# Designing a minibinder against a Streptomyces DUF732 domain

How does a small helical protein recognize a surface that offers mostly charges and backbone? That is the problem at this site on a DUF732 domain-containing protein from Streptomyces. Its helices display several arginines, whose nonpolar stems end in cationic groups, and beside them runs a glycine-rich loop. A binder has to repay the cost of stripping water from these polar groups.

The target sequence: PKPSAAAPVKPATGNGIPSPDAGQQATLVRALRAVEPALVTKEDRAVSRARDVCTDIKGGKDAATVQRNARSRFEGGTVPSLTDDQAANIVTAVRSSFCG

The starting minibinder, 93 residues long: NRMALRIARMAVRIFKRLAKRVEKSKDPQAALKVLNALYDAVEDLFNFLKDQFPKLADKVDELMPEVKKKDRKVRKKLIERLKAAGLSPDLSN

In silico complex, binder last:
């Protein structure tokens, strides 16, 4: 029940995957940069990938699957291979910034 | 519905074919830039399909690992070629 729940882009029902507002995006980007700067070279892609992680969370996938998918969703292309610890930190960043 | 998955599968096949050609390029730095553009294009297409057909999102997502696997394989080989030449993938120094 953090004040970030006042971000109105997320309706009371789960009709779609929430998009972070500007403040939530700044929080997300700062947290992801601390994990690995390559994650946020293109912030629009970082947001898109984070929304995919949020989809896994809200879709009811178990914690291990969410973490494994977070690694898979973020690594690739110009993003280097990520560790399990980095993947866990990515999930935390997504939950704490806009996904819950 | 079935058209969205067909489009996604076609994109995977096209990506694999183009990535194989990129792997054989004489200029591995240029090849990496093309590979990046191809990877981004597939990601953009999959995001578009998932937005248009949310109920198919999981099935579309199941195809992305094939793209990432091929990208990783080709990218690794291009980086190895650059290292053998004494170059960095993002730096020419």
């Amino acid at each position: 029940p953090k004040p970030s729940a006042a971000a109105p882009v997320k309706p009371a029902t789960g009709n779609g995957i929430p998009s972070p507002d500007a403040g939530q995006q700044a929080t997300l980007v700062r947290a992801l940069r601390a994990v690995e700067p390559a994650l946020v070279t293109k912030e629009d892609r970082a947001v898109s990938r984070a929304r995919d992680v949020c989809t896994d969370i809200k879709g009811g996938k178990d914690a291990a699957t969410v973490q494994r998918n977070a690694r898979s969703r973020f690594e690739g292309g110009t993003v280097p291979s990520l560790t399990d610890d980095q993947a866990a930190n990515i999930v935390t960043a997504v939950r704490s910034s806009f996904c819950g | 519905n079935r058209m969205a998955l067909r489009i996604a599968r076609m994109a995977v096949r096209i990506f694999k074919r183009l990535a194989k050609r990129v792997e054989k390029s004489k200029d591995p730095q240029a090849a990496l830039k093309v590979l990046n553009a191809l990877y981004d294009a597939v990601e953009d297409l999959f995001n578009f399909l998932k937005d248009q057909f949310p109920k198919l999102a999981d099935k579309v997502d199941e195809l992305m690992p094939e793209v990432k696997k091929k990208d990783r394989k080709v990218r690794k080989k291009l980086i190895e070629r650059l290292k053998a030449a004494g170059l960095s993938p993002d730096l020419s120094n």

Every structure and outcome here is computed, and none has been checked by experiment.

At the outset, the binder's helix 2 faces the target's Lys42, Arg45, Ser48, Arg49 and Asp52, while helix 3 follows the target from Ser72 to Gly77. Each design is made from the running best and compared with it.

## 1. E43Q

E43Q in helix 2 is predicted to be harmful. The binder's Glu43 forms salt bridges with the target's Arg45 and Arg49, and with glutamine no reliable pose emerges. The amide is about the same size but neutral, which suggests that the charge matters. Glu43 stays.

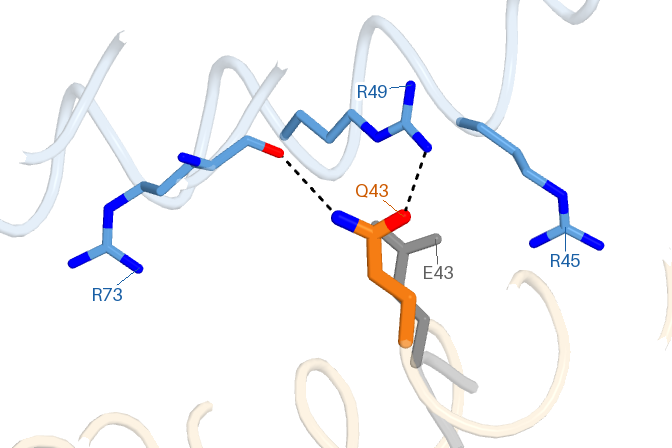
E43Q near the target's Arg45, Arg49 and Arg73, with the old side chain gray, the new one orange and target residues blue. Only one of the repeated predictions is pictured each time, with dashes for its possible hydrogen bonds; some don't hold up in repeat predictions, and the text doesn't count them.

## 2. D58Y and R75H

Together, D58Y and R75H in helix 3 leave predicted affinity about level. Binder position 58 has no lasting target contact either way, and histidine at 75 lies against the target's Gly77 and hydrogen-bonds to its backbone, as arginine does. Elsewhere, the binder's Tyr39 gains a hydrogen bond to target Arg49, while its Asn47 loses one to target Ser48. Neither mutation is kept.

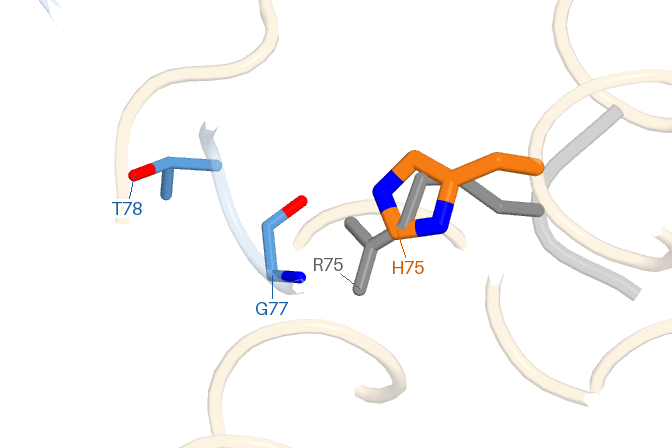
R75H beside the target's Gly77 and Thr78.

## 3. E43Y

Predicted affinity falls with E43Y. Tyrosine rests against the target's Arg49 but gives up the salt bridges to Arg45 and Arg49. An aromatic ring can partner an arginine, yet here it seems a poor substitute for the carboxylate, even with a new contact between binder Pro54 and target Asn15. The starting design remains the running best.

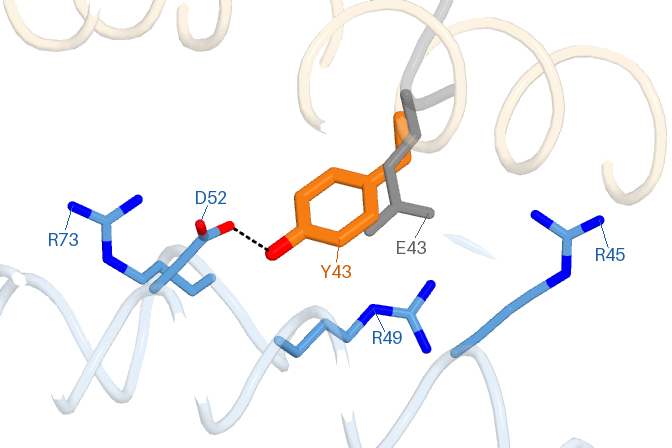
E43Y with the target's Arg45, Arg49, Asp52 and Arg73.

## 4. K50N

K50N, further along helix 2, lowers predicted affinity. The binder's Lys50 pairs with the target's Asp52, an acid on this largely basic face. Asparagine is shorter and uncharged, and the variant cannot be placed with confidence. Losing the ion pair is the likely cause, and the lysine is retained.

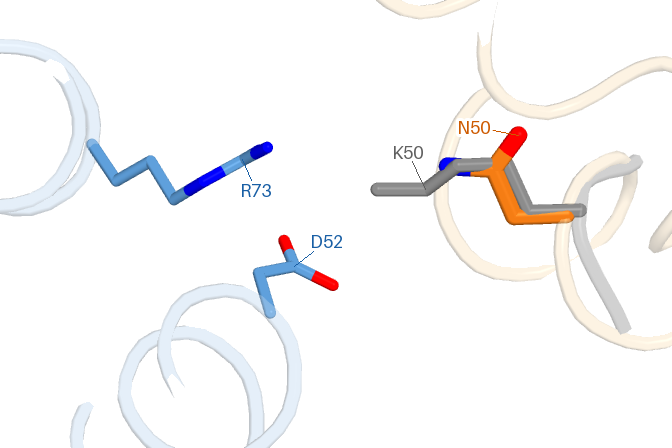
K50N, overlaid on the earlier design's pose, near the target's Asp52 and Arg73.

## 5. D44M

With D44M in helix 2, predicted affinity rises. The binder's Asp44 forms a salt bridge with target Arg45, whereas methionine nestles against that arginine, and binder Asp40 stops doing so. Since the binder's Asp40 and Glu43 already offer Arg45 negative charge, a flexible nonpolar neighbor may be worth more than another acid. This design becomes the running best.

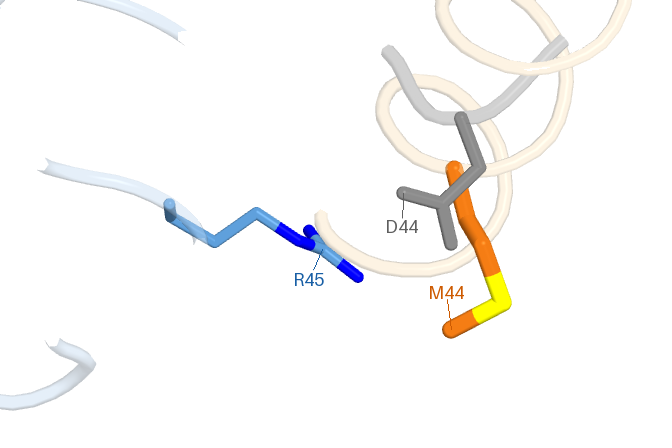
D44M against the target's Arg45.

## 6. E43N

E43N is predicted to be very harmful. The salt bridges from binder Glu43 to target Arg45 and Arg49 give way to a complex with no dependable pose. Asparagine has neither the charge nor the reach of glutamate, and both may count. The mutation is dropped.

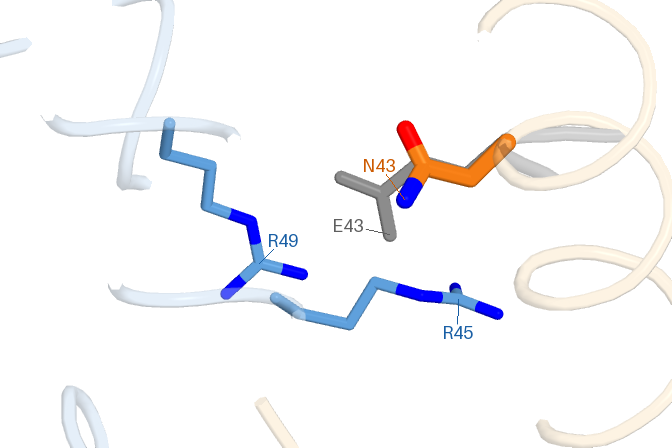
E43N, superimposed on the earlier design's pose, with the target's Arg45 and Arg49.

## 7. E43R and R72N

Predicted affinity falls steeply when E43R is combined with R72N in helix 3. The first puts a cation where glutamate meets the target's Arg45 and Arg49, and the second removes the binder arginine that initially pairs with target Glu75. The binder finds no convincing placement. Repulsion is plausible, but the two effects cannot be separated, and both mutations are discarded.

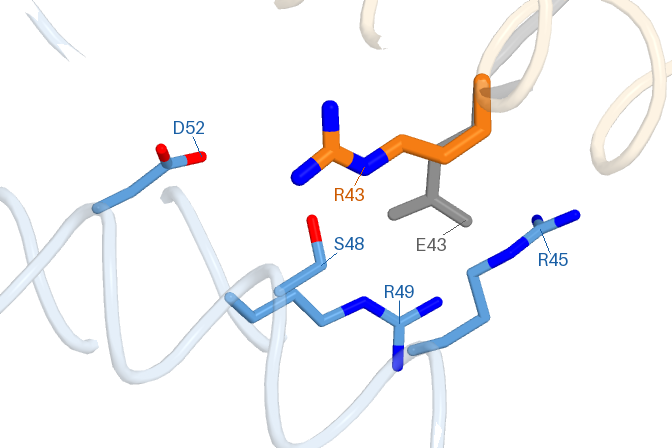
E43R, laid onto the earlier design's pose, among the target's Arg45, Ser48, Arg49 and Asp52.

## 8. P65Q

P65Q is predicted to be helpful. The binder's Pro65 has no persistent target contact, and glutamine only grazes the target's Ser72, which hardly explains the gain. Proline lacks the amide hydrogen that a helix uses for backbone bonding, so replacing it may steady helix 3. Gln65 joins Met44 in the running best.

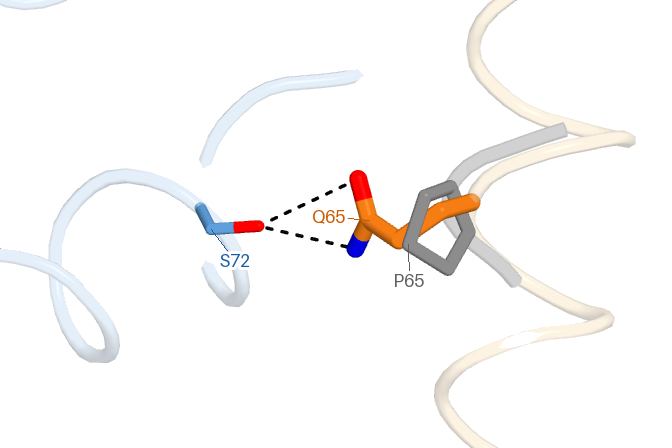
P65Q next to the target's Ser72.

## 9. D40W

D40W in helix 2 brings a large fall in predicted affinity. The binder's Asp40 makes salt bridges to target Lys42 and Arg45, plus a backbone hydrogen bond with Arg45. Tryptophan merely leans on those residues, and binder Glu43 also loses its bridge to Arg45, although Asn47 gains a hydrogen bond to target Ser48. Bulk apparently cannot replace this polar network, so Asp40 stays.

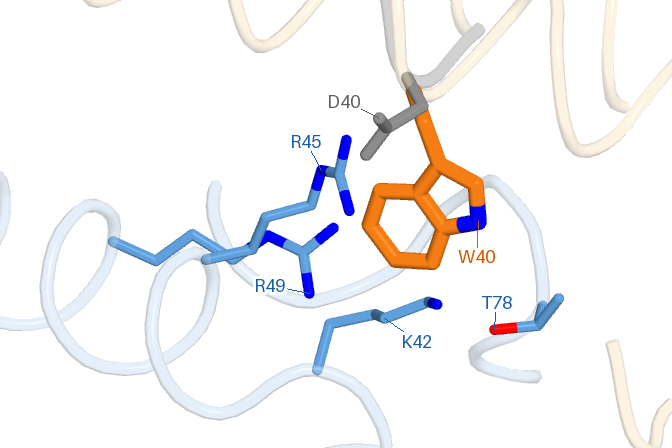
D40W with the target's Lys42, Arg45, Arg49 and Thr78.

## 10. D40E

D40E, too, is predicted to be strongly harmful. Glutamate preserves the salt bridges to target Lys42 and Arg45 and lies against both, and binder Asp58 gains a bridge to target Lys61. However, the backbone hydrogen bond with Arg45 disappears, as it does with tryptophan. I infer that this position needs aspartate's short geometry as well as its charge. The running best stands.

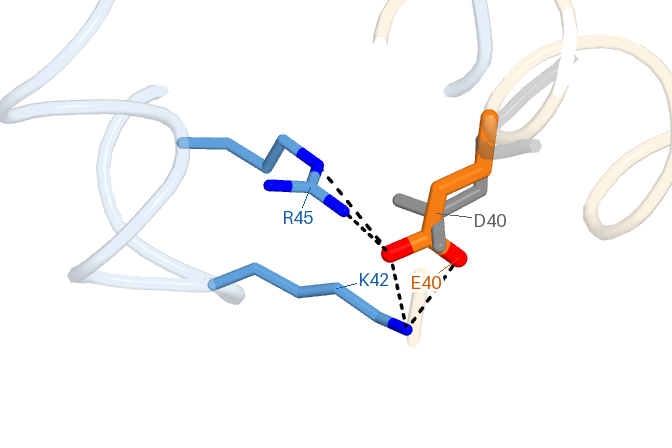
D40E facing the target's Lys42 and Arg45.

## 11. M44D

The reversion M44D makes predicted affinity fall sharply. Aspartate recovers its salt bridge to target Arg45, and binder Asp40 again rests on that arginine, but methionine's nonpolar contact is gone. This supports the reading of design 5, now with Gln65 present: an added salt bridge need not outweigh good packing. Met44 remains.

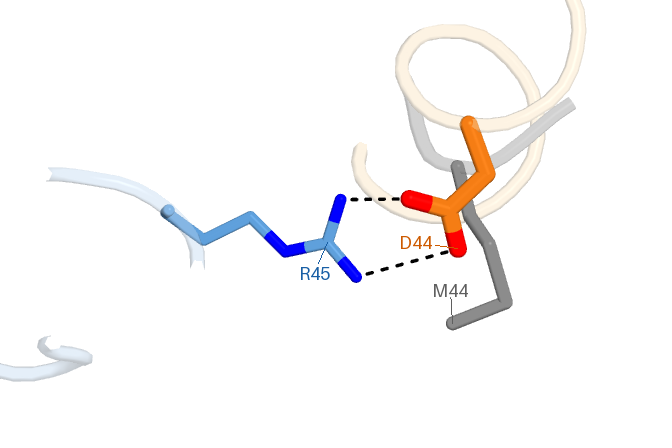
M44D beside the target's Arg45.

## 12. E43D

E43D is predicted to do considerable harm. Aspartate still bridges to the target's Arg45 and Arg49, so the contacts alone do not account for the loss. Being one methylene shorter, it may reach them only with strained geometry, and it is also a poorer helix former. Charge alone appears insufficient here, and Glu43 is kept.

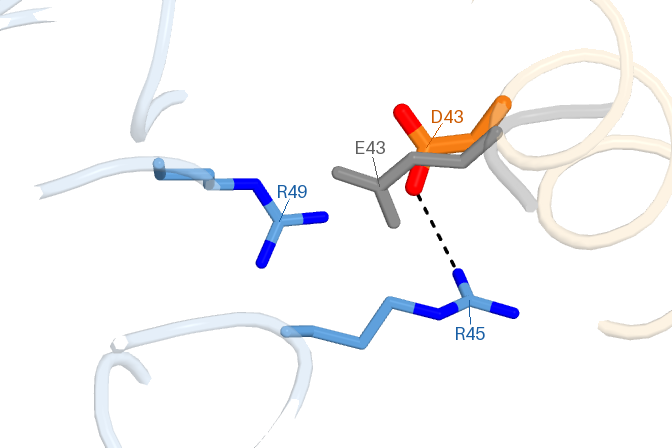
E43D with the target's Arg45 and Arg49.

## 13. D51E and S92N

Predicted affinity rises with D51E in helix 2 and S92N in the C-terminal loop. The binder's Asp51 brushes the target's Gly14, Asn15 and Arg51, whereas glutamate holds no regular contact. At binder position 92, serine has no stable partner, but asparagine settles against target Thr78. That contact could help, as could glutamate's greater helix propensity, but neither mutation is tested alone. Both enter the running best.

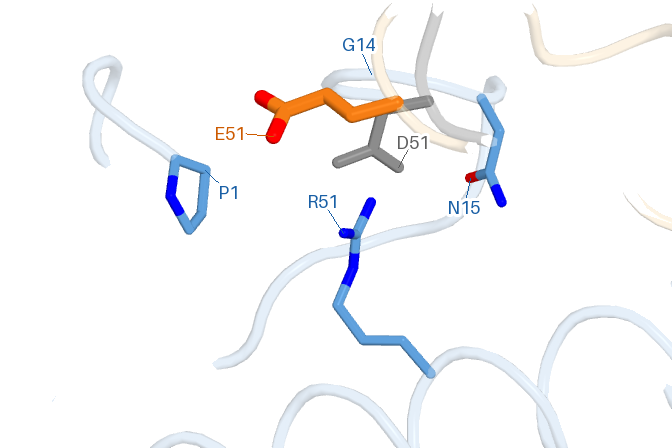
D51E near the target's Pro1, Gly14, Asn15 and Arg51.

## 14. E43K and N92S

Pairing E43K with N92S is predicted to be severely harmful. Lysine reverses the charge facing target Arg45 and Arg49, serine replaces the asparagine that touches target Thr78, and no trustworthy pose results. The other substitutions at binder position 43 make lysine a suspect, though this design cannot apportion the loss. Neither is carried forward.

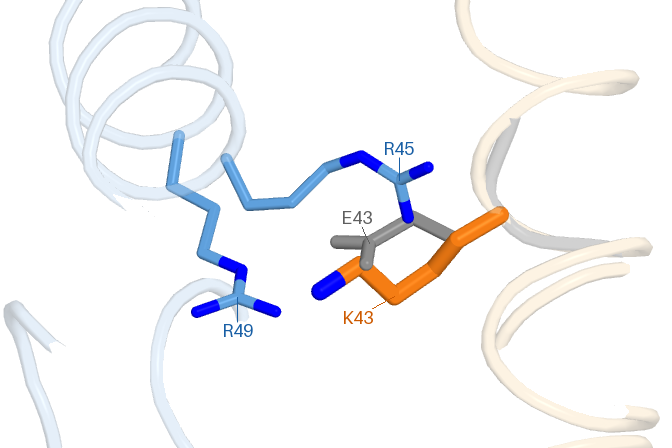
E43K, overlaid on the earlier design's pose, near the target's Arg45 and Arg49.

## 15. E62K

E62K in helix 3 is predicted to be harmless, with no real gain. Neither glutamate nor lysine at this binder position keeps in touch with the target, which probably explains why a full charge reversal matters so little. The running best keeps Glu62.

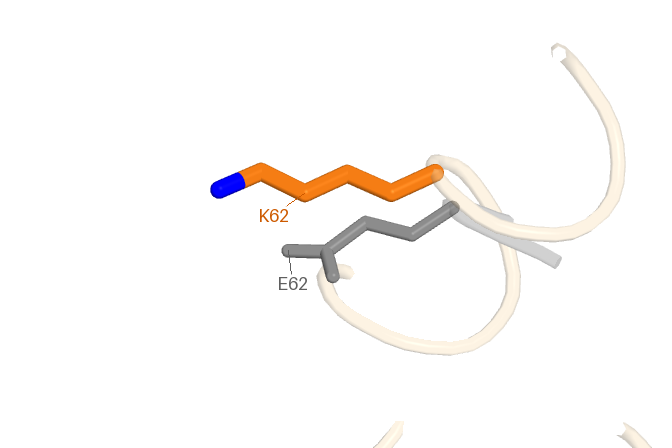
E62K, with no target residue close enough to draw.

## 16. Y39F and M44D

Y39F and M44D, both in helix 2, together lower predicted affinity. Phenylalanine covers the target's Gly76 and Gly77 just as tyrosine does. Aspartate again trades packing on target Arg45 for a salt bridge, binder Asp40 loses its backbone hydrogen bond with that arginine, and binder Lys68 comes close to the like-charged target Arg49. M44D alone is unfavorable in design 11 and could explain the loss, leaving the role of the tyrosine hydroxyl unresolved. Both are set aside.

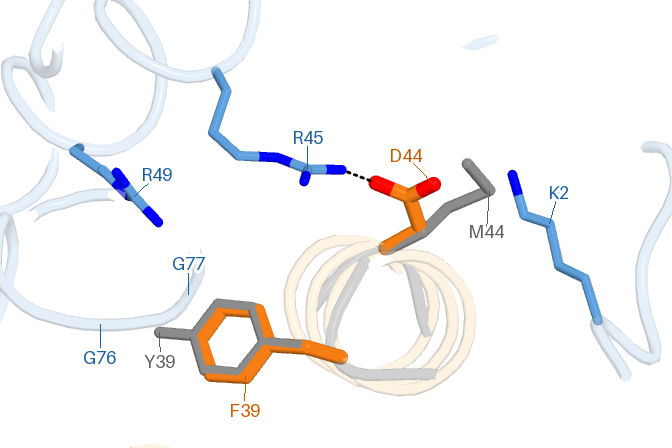
Y39F and M44D, with the old binder laid onto the new pose, near the target's Lys2, Arg45, Arg49, Gly76 and Gly77.

## 17. K70A

Predicted affinity is essentially unchanged by K70A. This position in the binder's helix 3 makes no sustained target contact as lysine or alanine, so trimming it presumably removes little that the interface uses. The mutation is not adopted.

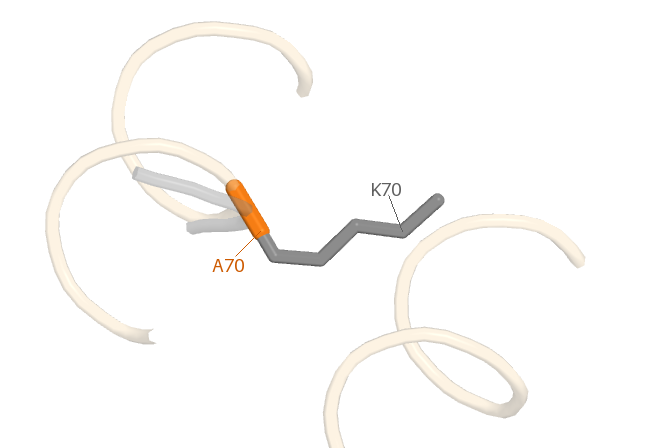
K70A, with no target residue near enough to show.

## 18. N36D

For N36D in helix 2, predicted affinity falls. Asparagine and aspartate both just skim the target's Thr78, so the contacts offer no explanation. A charge beside the interface with no cationic partner might carry a desolvation cost, but that is conjecture. The binder keeps Asn36.

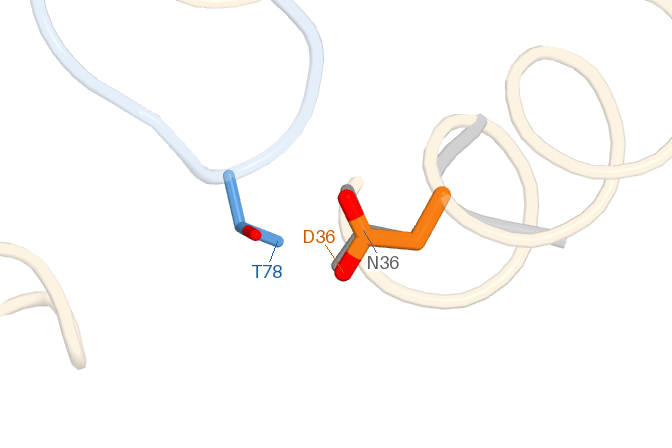
N36D next to the target's Thr78.

## What this target wants from a binder

The best design overall is design 13, which carries D44M, D51E, P65Q and S92N. Its modelled interface is confident, and its predicted affinity is far above that of the start.

Its sequence: NRMALRIARMAVRIFKRLAKRVEKSKDPQAALKVLNALYDAVEMLFNFLKEQFPKLADKVDELMQEVKKKDRKVRKKLIERLKAAGLSPDLNN

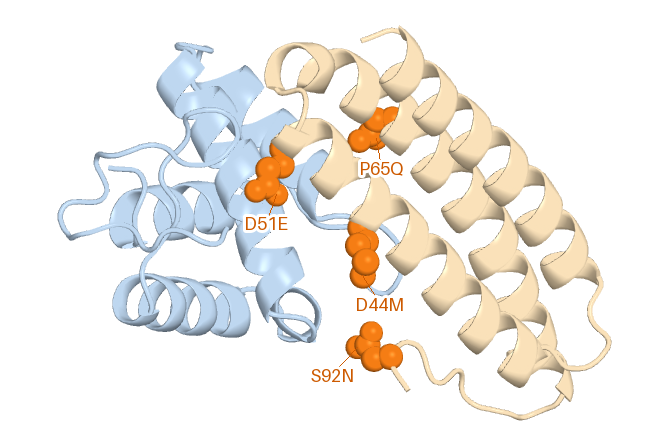
The final complex, with the target pale blue, the binder pale orange and side chains that differ from the start as orange spheres.

On the binder's helix 2, the predictions favor acids of the right length: Asp40 for the target's Lys42 and Arg45, and Glu43 for its Arg45 and Arg49. Beside them they prefer nonpolar Met44 to a further aspartate against Arg45, and a cation, Lys50, opposite target Asp52.

The rest of the modelled interface is less thoroughly tested. The binder's Tyr39 lays its ring over target Gly76 and Gly77, Asn47 hydrogen-bonds to target Ser48, and Asp61 pairs with target Arg73. Polar side chains on helix 3 engage the target's backbone, with Lys68 reaching Ser72, Arg73 and Glu75, and Asp71 and Arg75 reaching Gly77. Glutamine is favored over proline at binder position 65. Asn92 adds a contact with target Thr78, though its benefit is known only in company with Glu51.

The predictions argue against neutralizing or shortening the binder's Glu43, enlarging Asp40, replacing Lys50 with asparagine, or putting aspartate at 36 or 44. Against these arginines, opposite charge appears to pay only when the side chain also fits.